# Side-chain swaps in an antibody Fv against a HicB-like antitoxin

The target was the HicB-like antitoxin of toxin-antitoxin system domain-containing protein.

Target sequence: MQRIIKAEIYFDGESYCARTLDIDVFTQGKTLDEVIKNLKEAVALHLEDEVGYGLQGQSSILAMMEVAV

Starting Fv, numbered sequentially along each chain: VH: QVQLVESGGGVVRPGRSLRLSCAASGFVINRFNMNWVRQAPGKGLEWVAYIRRGDGETYYRDSVKGRFTISRDDSKNTLYLQMNSLRTEDTAVYYCARELYQALAGDNEYYIMDVWGLGTTVTVSS VL: DIVMTQSPLSLSVTPGEPASISCRSSQSLLRKHGLYFLDWYLQKPGHSPQLLIYLNSIQRSGVPDRFSGSGSGTEYTLKISRVEAEDVGVYYCMQNLELSRTFGQGTKLEIK

Folding the sequences together gives this model.
Amino acid sequence: MQRIIKAEIYFDGESYCARTLDIDVFTQGKTLDEVIKNLKEAVALHLEDEVGYGLQGQSSILAMMEVAV
Amino acid sequence: QVQLVESGGGVVRPGRSLRLSCAASGFVINRFNMNWVRQAPGKGLEWVAYIRRGDGETYYRDSVKGRFTISRDDSKNTLYLQMNSLRTEDTAVYYCARELYQALAGDNEYYIMDVWGLGTTVTVSS
Amino acid sequence: DIVMTQSPLSLSVTPGEPASISCRSSQSLLRKHGLYFLDWYLQKPGHSPQLLIYLNSIQRSGVPDRFSGSGSGTEYTLKISRVEAEDVGVYYCMQNLELSRTFGQGTKLEIK
Repeated sequence: MQRIIKAEIYFDGESYCARTLDIDVFTQGKTLDEVIKNLKEAVALHLEDEVGYGLQGQSSILAMMEVAV
Repeated sequence: QVQLVESGGGVVRPGRSLRLSCAASGFVINRFNMNWVRQAPGKGLEWVAYIRRGDGETYYRDSVKGRFTISRDDSKNTLYLQMNSLRTEDTAVYYCARELYQALAGDNEYYIMDVWGLGTTVTVSS
Repeated sequence: DIVMTQSPLSLSVTPGEPASISCRSSQSLLRKHGLYFLDWYLQKPGHSPQLLIYLNSIQRSGVPDRFSGSGSGTEYTLKISRVEAEDVGVYYCMQNLELSRTFGQGTKLEIK
């Protein structure tokens, strides 16, 4: 069964920030590509620390990004 | 389910010792920094001691340094606080708390106390 | 040690009204990349503390949107936009800049 982790991505005026909604992960990056990479790594570490979860090979991140128009 | 349960509190006279235990379930204790935080009756929160994930390096507040020892038994998944030479001002509810790592930009590290136990009461009185 | 000072120490609020709690630190809690190393906790009556806000402004998962944190330098504020009965308890700020963490004295929030 695949797990979907929901996240928000936004720019705070200095850095790109990402936070997950259903688990407690927050990270930053200088660029959008960097914050996405950091978010993937942080979520993976978080899920490895949950007992019994590391047996699942697949999780994905569904992210919403605030973009001014 | 992640859970922390403290035990070992009681009523003791000044100068005596107690050992508190904090049993962890739902996670592997040595993968997280662990803390003891206490709260005197009717008072605020006070950080007491910390043990680092992995290597187990320890840190203490000054008022307990040399009297208290934080330790961990990885085979029992349990955190301990050995409290020697107890004083009346050590009277408090003692909580254990787990820290969750947050990967920040650059080389910044951040840890949040995301899971707390229920507390165990220590009363030091003559 | 970094001294954390809260005000007010006690607050009585009508349900549905806003509440604001201040926290001042004896030195800046700013680290690289614009982050302030300040967390907010709530201790409900008879319970252990629970984390609400970390890094000054990041809501912990599951914390209602009515809770928000802001501030900079040495001054920080926790706001509750509409107080509910379940919000009663004692609120603590904590500096998380040094390993020897220190808490504010606490602010007791009650329902009028």

Every structure and outcome here was predicted, with no binding measurements behind it.

## 1. Heavy position 104

The first mutant swapped L to I at heavy position 104, in CDR-H3, where leucine rested against target F26. It was about level with the start by the score and was not kept. Isoleucine only grazed target F26 and T27, apparently offering no advantage over its isomer.

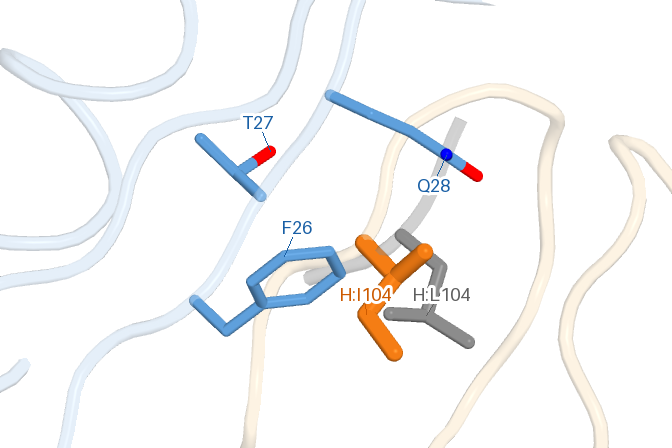
L to I at heavy position 104, with the old side chain gray, the new one orange, and target F26, T27 and Q28 blue. Only one of the repeated predictions is pictured each time, with dashes for its possible hydrogen bonds; the description keeps to bonds found in a majority of the models.

## 2. Heavy position 31

In CDR-H1, R to Q at heavy position 31 replaced an arginine that formed a salt bridge with target D49. The swap was predicted to destabilize the complex. Glutamine could not be placed reliably, but losing the positive charge opposite an acidic helix was a plausible cause.

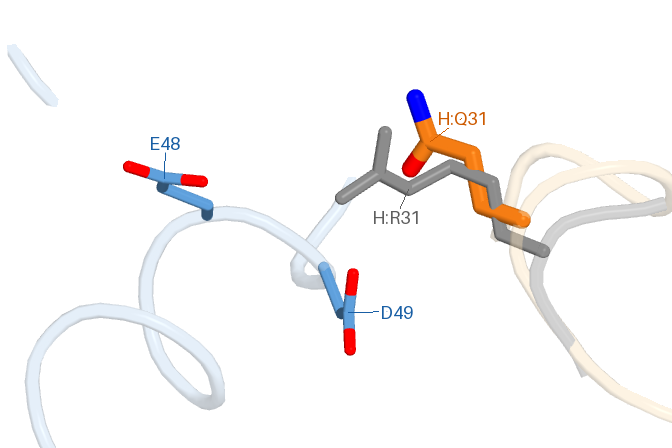
R to Q at heavy position 31, with target E48 and D49.

## 3. Heavy position 106

Next came G to P at heavy position 106, a CDR-H3 glycine with no lasting target contact. Superior by the score, this mutant became the best design so far. Proline merely brushed target E34, and heavy A105 lost its contact with target Q28, so contacts did not explain the gain. Proline restricts the backbone and may have steadied the loop.

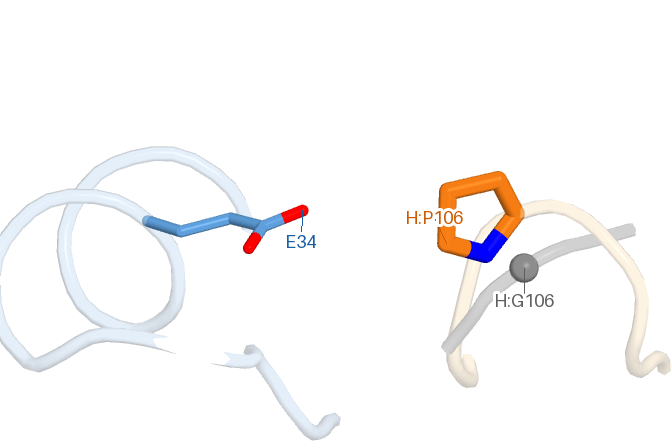
G to P at heavy position 106, with target E34.

## 4. Heavy position 103

The swap A to R at heavy position 103 changed a CDR-H3 alanine that touched target A42 and hydrogen-bonded through its backbone to target T27. It was predicted to stabilize the complex and was carried forward with heavy P106. Arginine kept the backbone bond and added a salt bridge to target E41, suggesting that a long, positive side chain suited this helix.

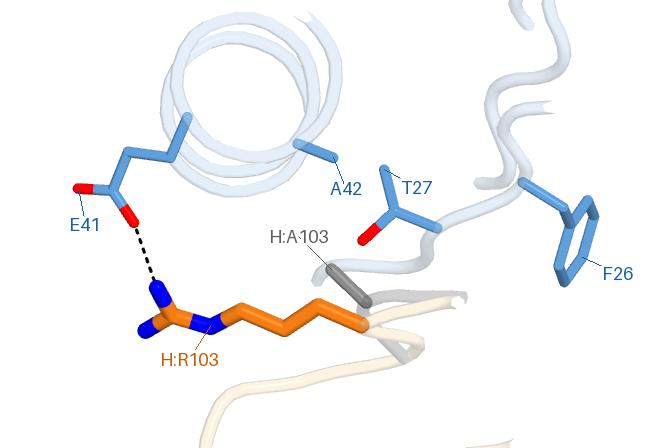
A to R at heavy position 103, with target F26, T27, E41 and A42.

## 5. Light position 54

In the framework, Y to I at light position 54 replaced a tyrosine lying against target F26. By the score, the mutant was far inferior to the best design so far. Isoleucine made no persistent target contact, and a new contact between light I58 and target R19 did not compensate. The shorter side chain probably could not reproduce the fit between two aromatic rings.

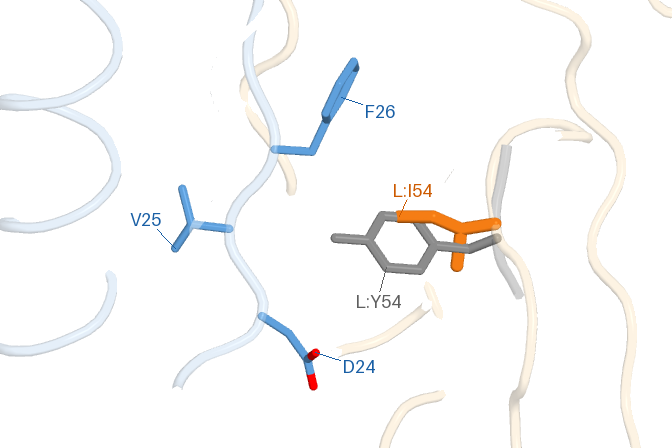
Y to I at light position 54, with target D24, V25 and F26.

## 6. Heavy position 32 and light position 54

This mutant combined F to Y at heavy position 32, in CDR-H1, with Y to L at light position 54. The old residues touched target D49 and F26, respectively. Together the swaps were predicted to destabilize the complex greatly. Neither new side chain could be placed with confidence. Losing the light-chain ring may again have mattered, but its effect could not be separated from the heavy swap.

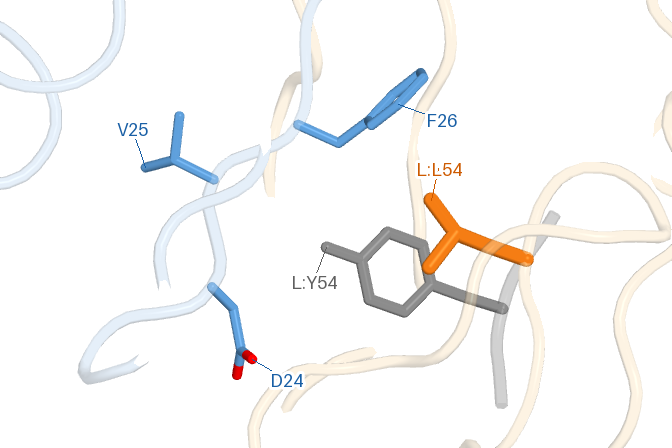
Y to L at light position 54, with target D24, V25 and F26.

## 7. Heavy position 103

The swap R to N at heavy position 103 replaced the arginine that paired with target E41 and made a backbone hydrogen bond to target T27. The result was inferior by the score. Asparagine retained only the backbone bond, probably because it lacked the reach and charge to engage the glutamate.

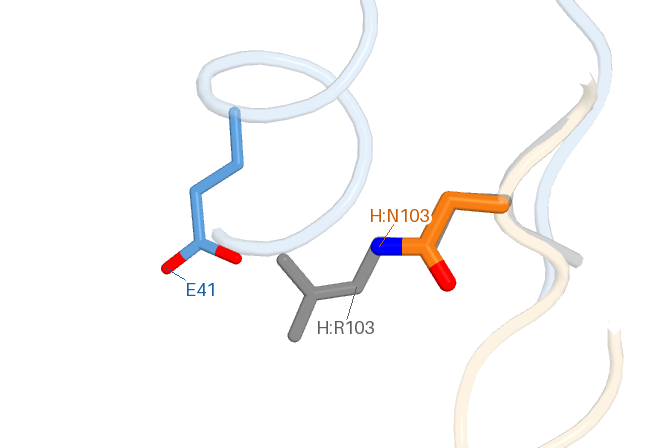
R to N at heavy position 103, with target E41.

## 8. Heavy position 104

Here the swap was L to W at heavy position 104. In the best design so far, leucine touched target F26, while its backbone hydrogen-bonded to target T27 and the backbone of target Q28. Tryptophan was predicted to destabilize the complex severely. It lay against all three residues and kept the bond to Q28, but not that to T27. Its bulk may have strained the loop's fit along the target strand.

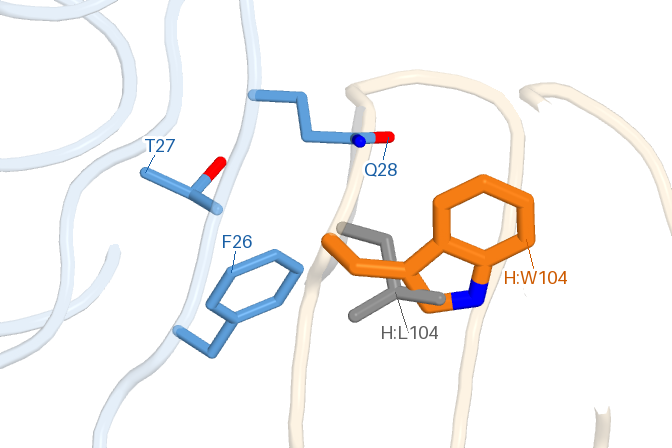
L to W at heavy position 104, with target F26, T27 and Q28.

## 9. Light positions 59 and 61

Two CDR-L2 swaps came together: Q to Y at light position 59 and S to L at light position 61. The glutamine's backbone hydrogen-bonded to target R19. The serine touched target D22 and I23 and bonded to target D24 through both backbone and side chain.

The pair proved far inferior by the score. Tyrosine scarcely reached target R19, leucine lay along target L21 through D24 without the hydrogen bonds, and light L35 lost contact with target F26. Trading polar bonds for greasy bulk beside an acidic loop probably hurt, though neither swap was tested alone.

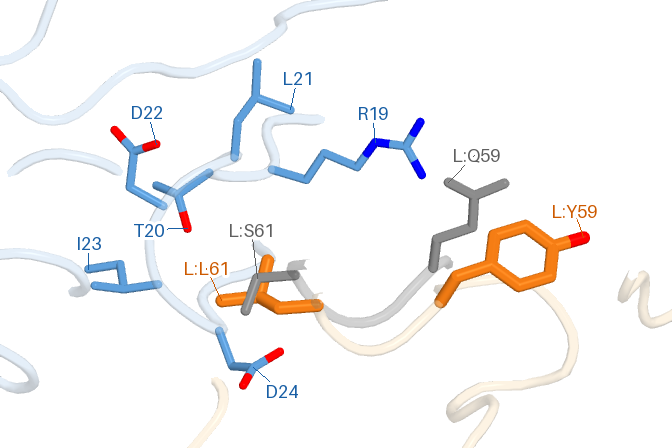
Q to Y at light position 59 and S to L at light position 61, with target R19 through D24.

## 10. Heavy position 31 and light position 35

This mutant joined R to K at heavy position 31 with L to K at light position 35, in CDR-L1. The arginine paired with target D49, and the leucine sat against target F26 and Q28. The combination was predicted to destabilize the complex. Heavy K31 only skimmed target E48 and D49, whereas light K35 kept leucine's contacts and added a salt bridge to target D12. The new bridge may not have repaid the lost one, but either swap could have been responsible.

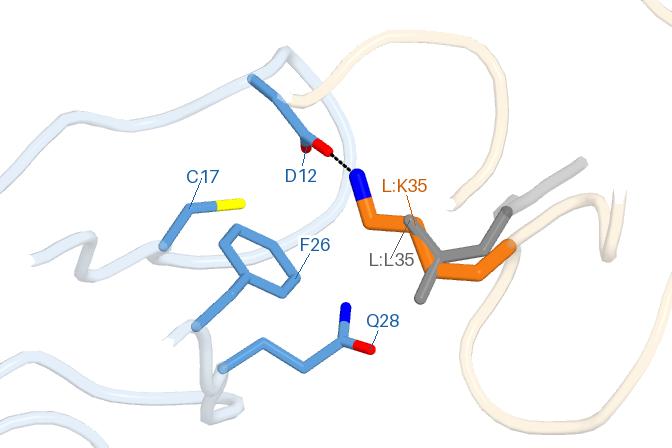
L to K at light position 35, with target D12, C17, F26 and Q28.

## 11. Heavy position 104

The swap L to I at heavy position 104 returned, now alongside heavy R103 and P106. Leucine touched target F26 and made backbone hydrogen bonds to target T27 and Q28. The mutant was superior by the score and became the best design so far.

Isoleucine nestled against all three residues and kept the bond to Q28, although neither it nor heavy R103 retained a backbone bond to target T27. Since the same swap had been neutral in the starting design, the neighboring changes probably positioned the loop to suit a compact, beta-branched side chain.

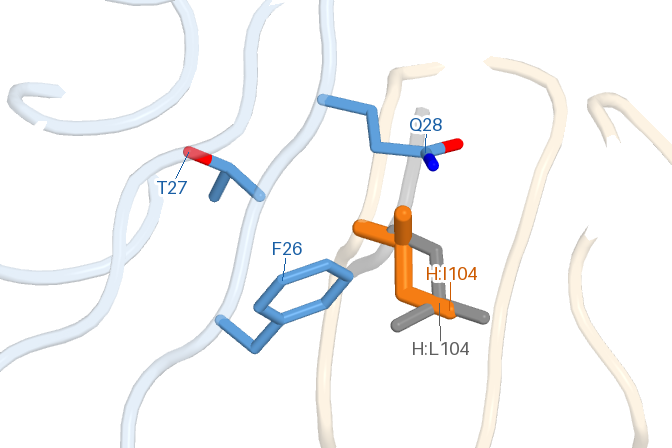
L to I at heavy position 104, with target F26, T27 and Q28.

## 12. Heavy position 103

With R to L at heavy position 103, the residue replaced was an arginine that paired with target E41 and leaned on target L45. The swap was predicted to destabilize the complex strongly. Leucine touched target E41 but could not complement its charge, a likely cause. Heavy L103 and I104 regained backbone bonds to target T27, but I104 lost its packing there, and light H33 lost a backbone bond to target Q28.

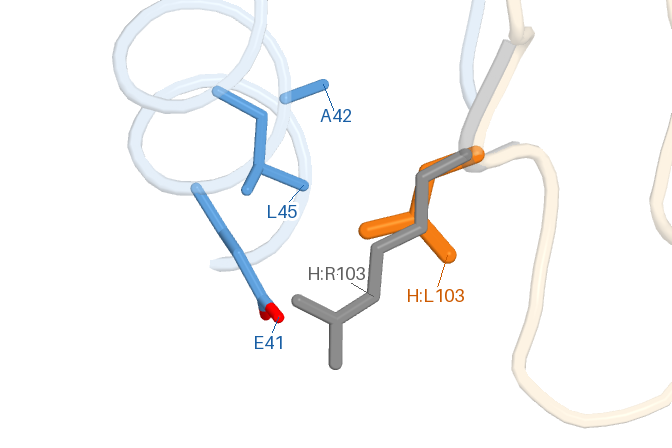
R to L at heavy position 103, with target E41, A42 and L45.

## 13. Heavy position 103

The same arginine, contacting target E41 and L45, underwent the swap R to Q at heavy position 103. This mutant was far inferior by the score. Glutamine made only a backbone bond to target T27, and light H33 again lost its bond to target Q28. Polarity alone seemed a poor substitute for arginine's length and charge.

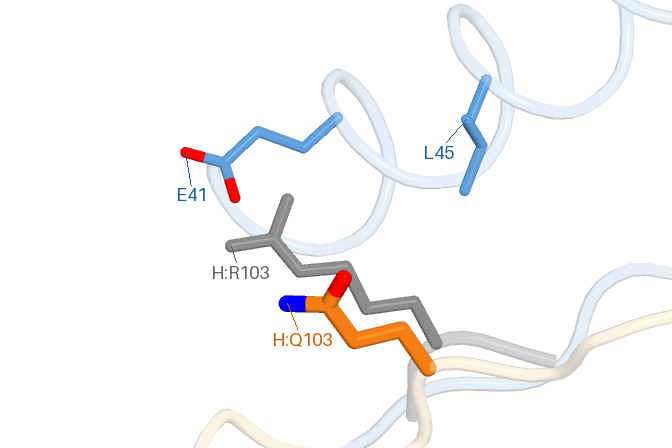
R to Q at heavy position 103, with target E41 and L45.

## 14. Light position 35

The swap L to S at light position 35 changed the leucine resting on target F26 and Q28. It was predicted to destabilize the complex greatly. Serine made only glancing contact with target Q28, and the bond from light H33 to that residue disappeared. Serine was probably too small to cover this stretch of strand.

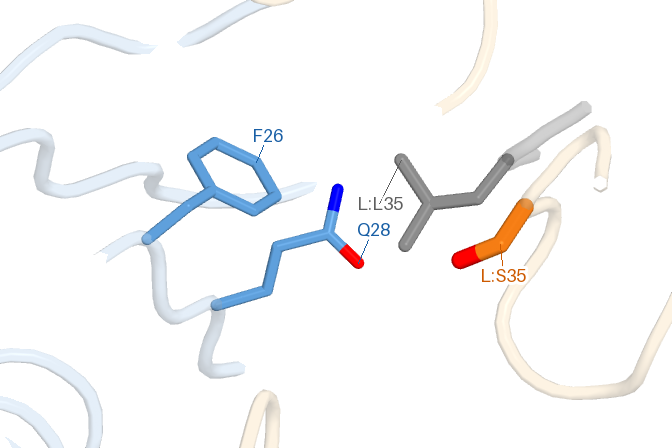
L to S at light position 35, with target F26 and Q28.

## 15. Heavy position 101 and light position 61

This mutant paired Y to R at heavy position 101, in CDR-H3, with S to K at light position 61. The tyrosine grazed target L45, while the serine touched target D22 and I23 and hydrogen-bonded to target D24. Superior by the score, the pair was kept.

Heavy R101 brushed target L45 and D49. Light K61 lay along target D22, I23 and D24, preserving the backbone bond to D24. Heavy R103 lost its salt bridge to target E41, so that bridge was apparently dispensable here. Extra positive charge near acidic patches may have helped, but neither swap could be credited alone.

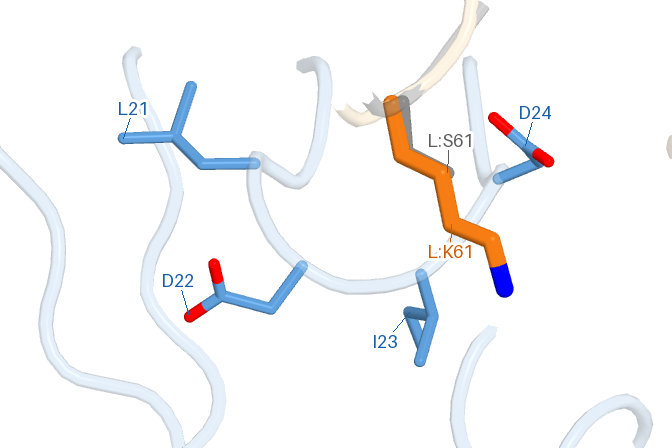
S to K at light position 61, with target L21 through D24.

## What the predictions favored

Mutant 15 was the overall best, far superior to the start by the score and with a confidently predicted interface. It carried heavy R101, R103, I104 and P106, plus light K61.

Final Fv: VH: QVQLVESGGGVVRPGRSLRLSCAASGFVINRFNMNWVRQAPGKGLEWVAYIRRGDGETYYRDSVKGRFTISRDDSKNTLYLQMNSLRTEDTAVYYCARELRQRIAPDNEYYIMDVWGLGTTVTVSS VL: DIVMTQSPLSLSVTPGEPASISCRSSQSLLRKHGLYFLDWYLQKPGHSPQLLIYLNSIQRKGVPDRFSGSGSGTEYTLKISRVEAEDVGVYYCMQNLELSRTFGQGTKLEIK

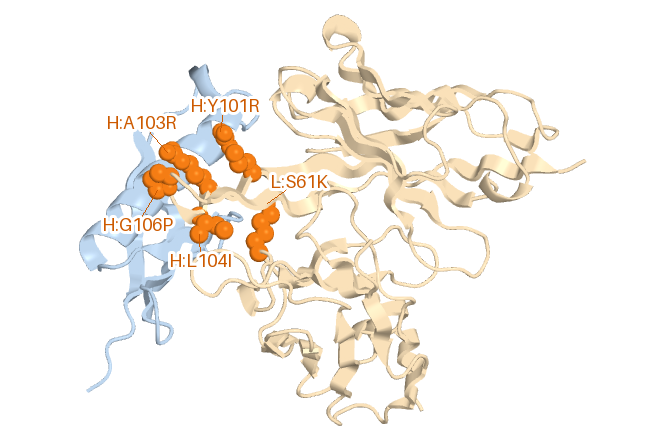
The whole final complex, with the target pale blue, the binder pale orange, and side chains differing from the start as orange spheres.

The predictions favored hydrophobic cover around target F26, supplied by heavy I104 and light L35, Y54, L55 and I58. Hydrogen bonds complemented it, from heavy Q102 to the backbone of target D24 and F26, and from the backbones of heavy I104 and light H33 to target Q28. Proline was preferred to glycine at heavy position 106, and isoleucine surpassed leucine at heavy position 104 only in the altered loop.

Around this core, the predictions favored long, positive side chains. Light R60 and K61 met the acidic loop around target D24. Arginine was the best residue tried at heavy positions 31 and 103, although neither finished in a salt bridge: R31 bonded to the backbone of target E48, and R103 rested on target L45.

The changes to avoid, by these predictions, were neutral replacements for those two arginines, loss of the aromatic ring at light position 54, a small polar residue at light position 35, and tryptophan's bulk at heavy position 104. Tyrosine and leucine together at light positions 59 and 61 were also disfavored.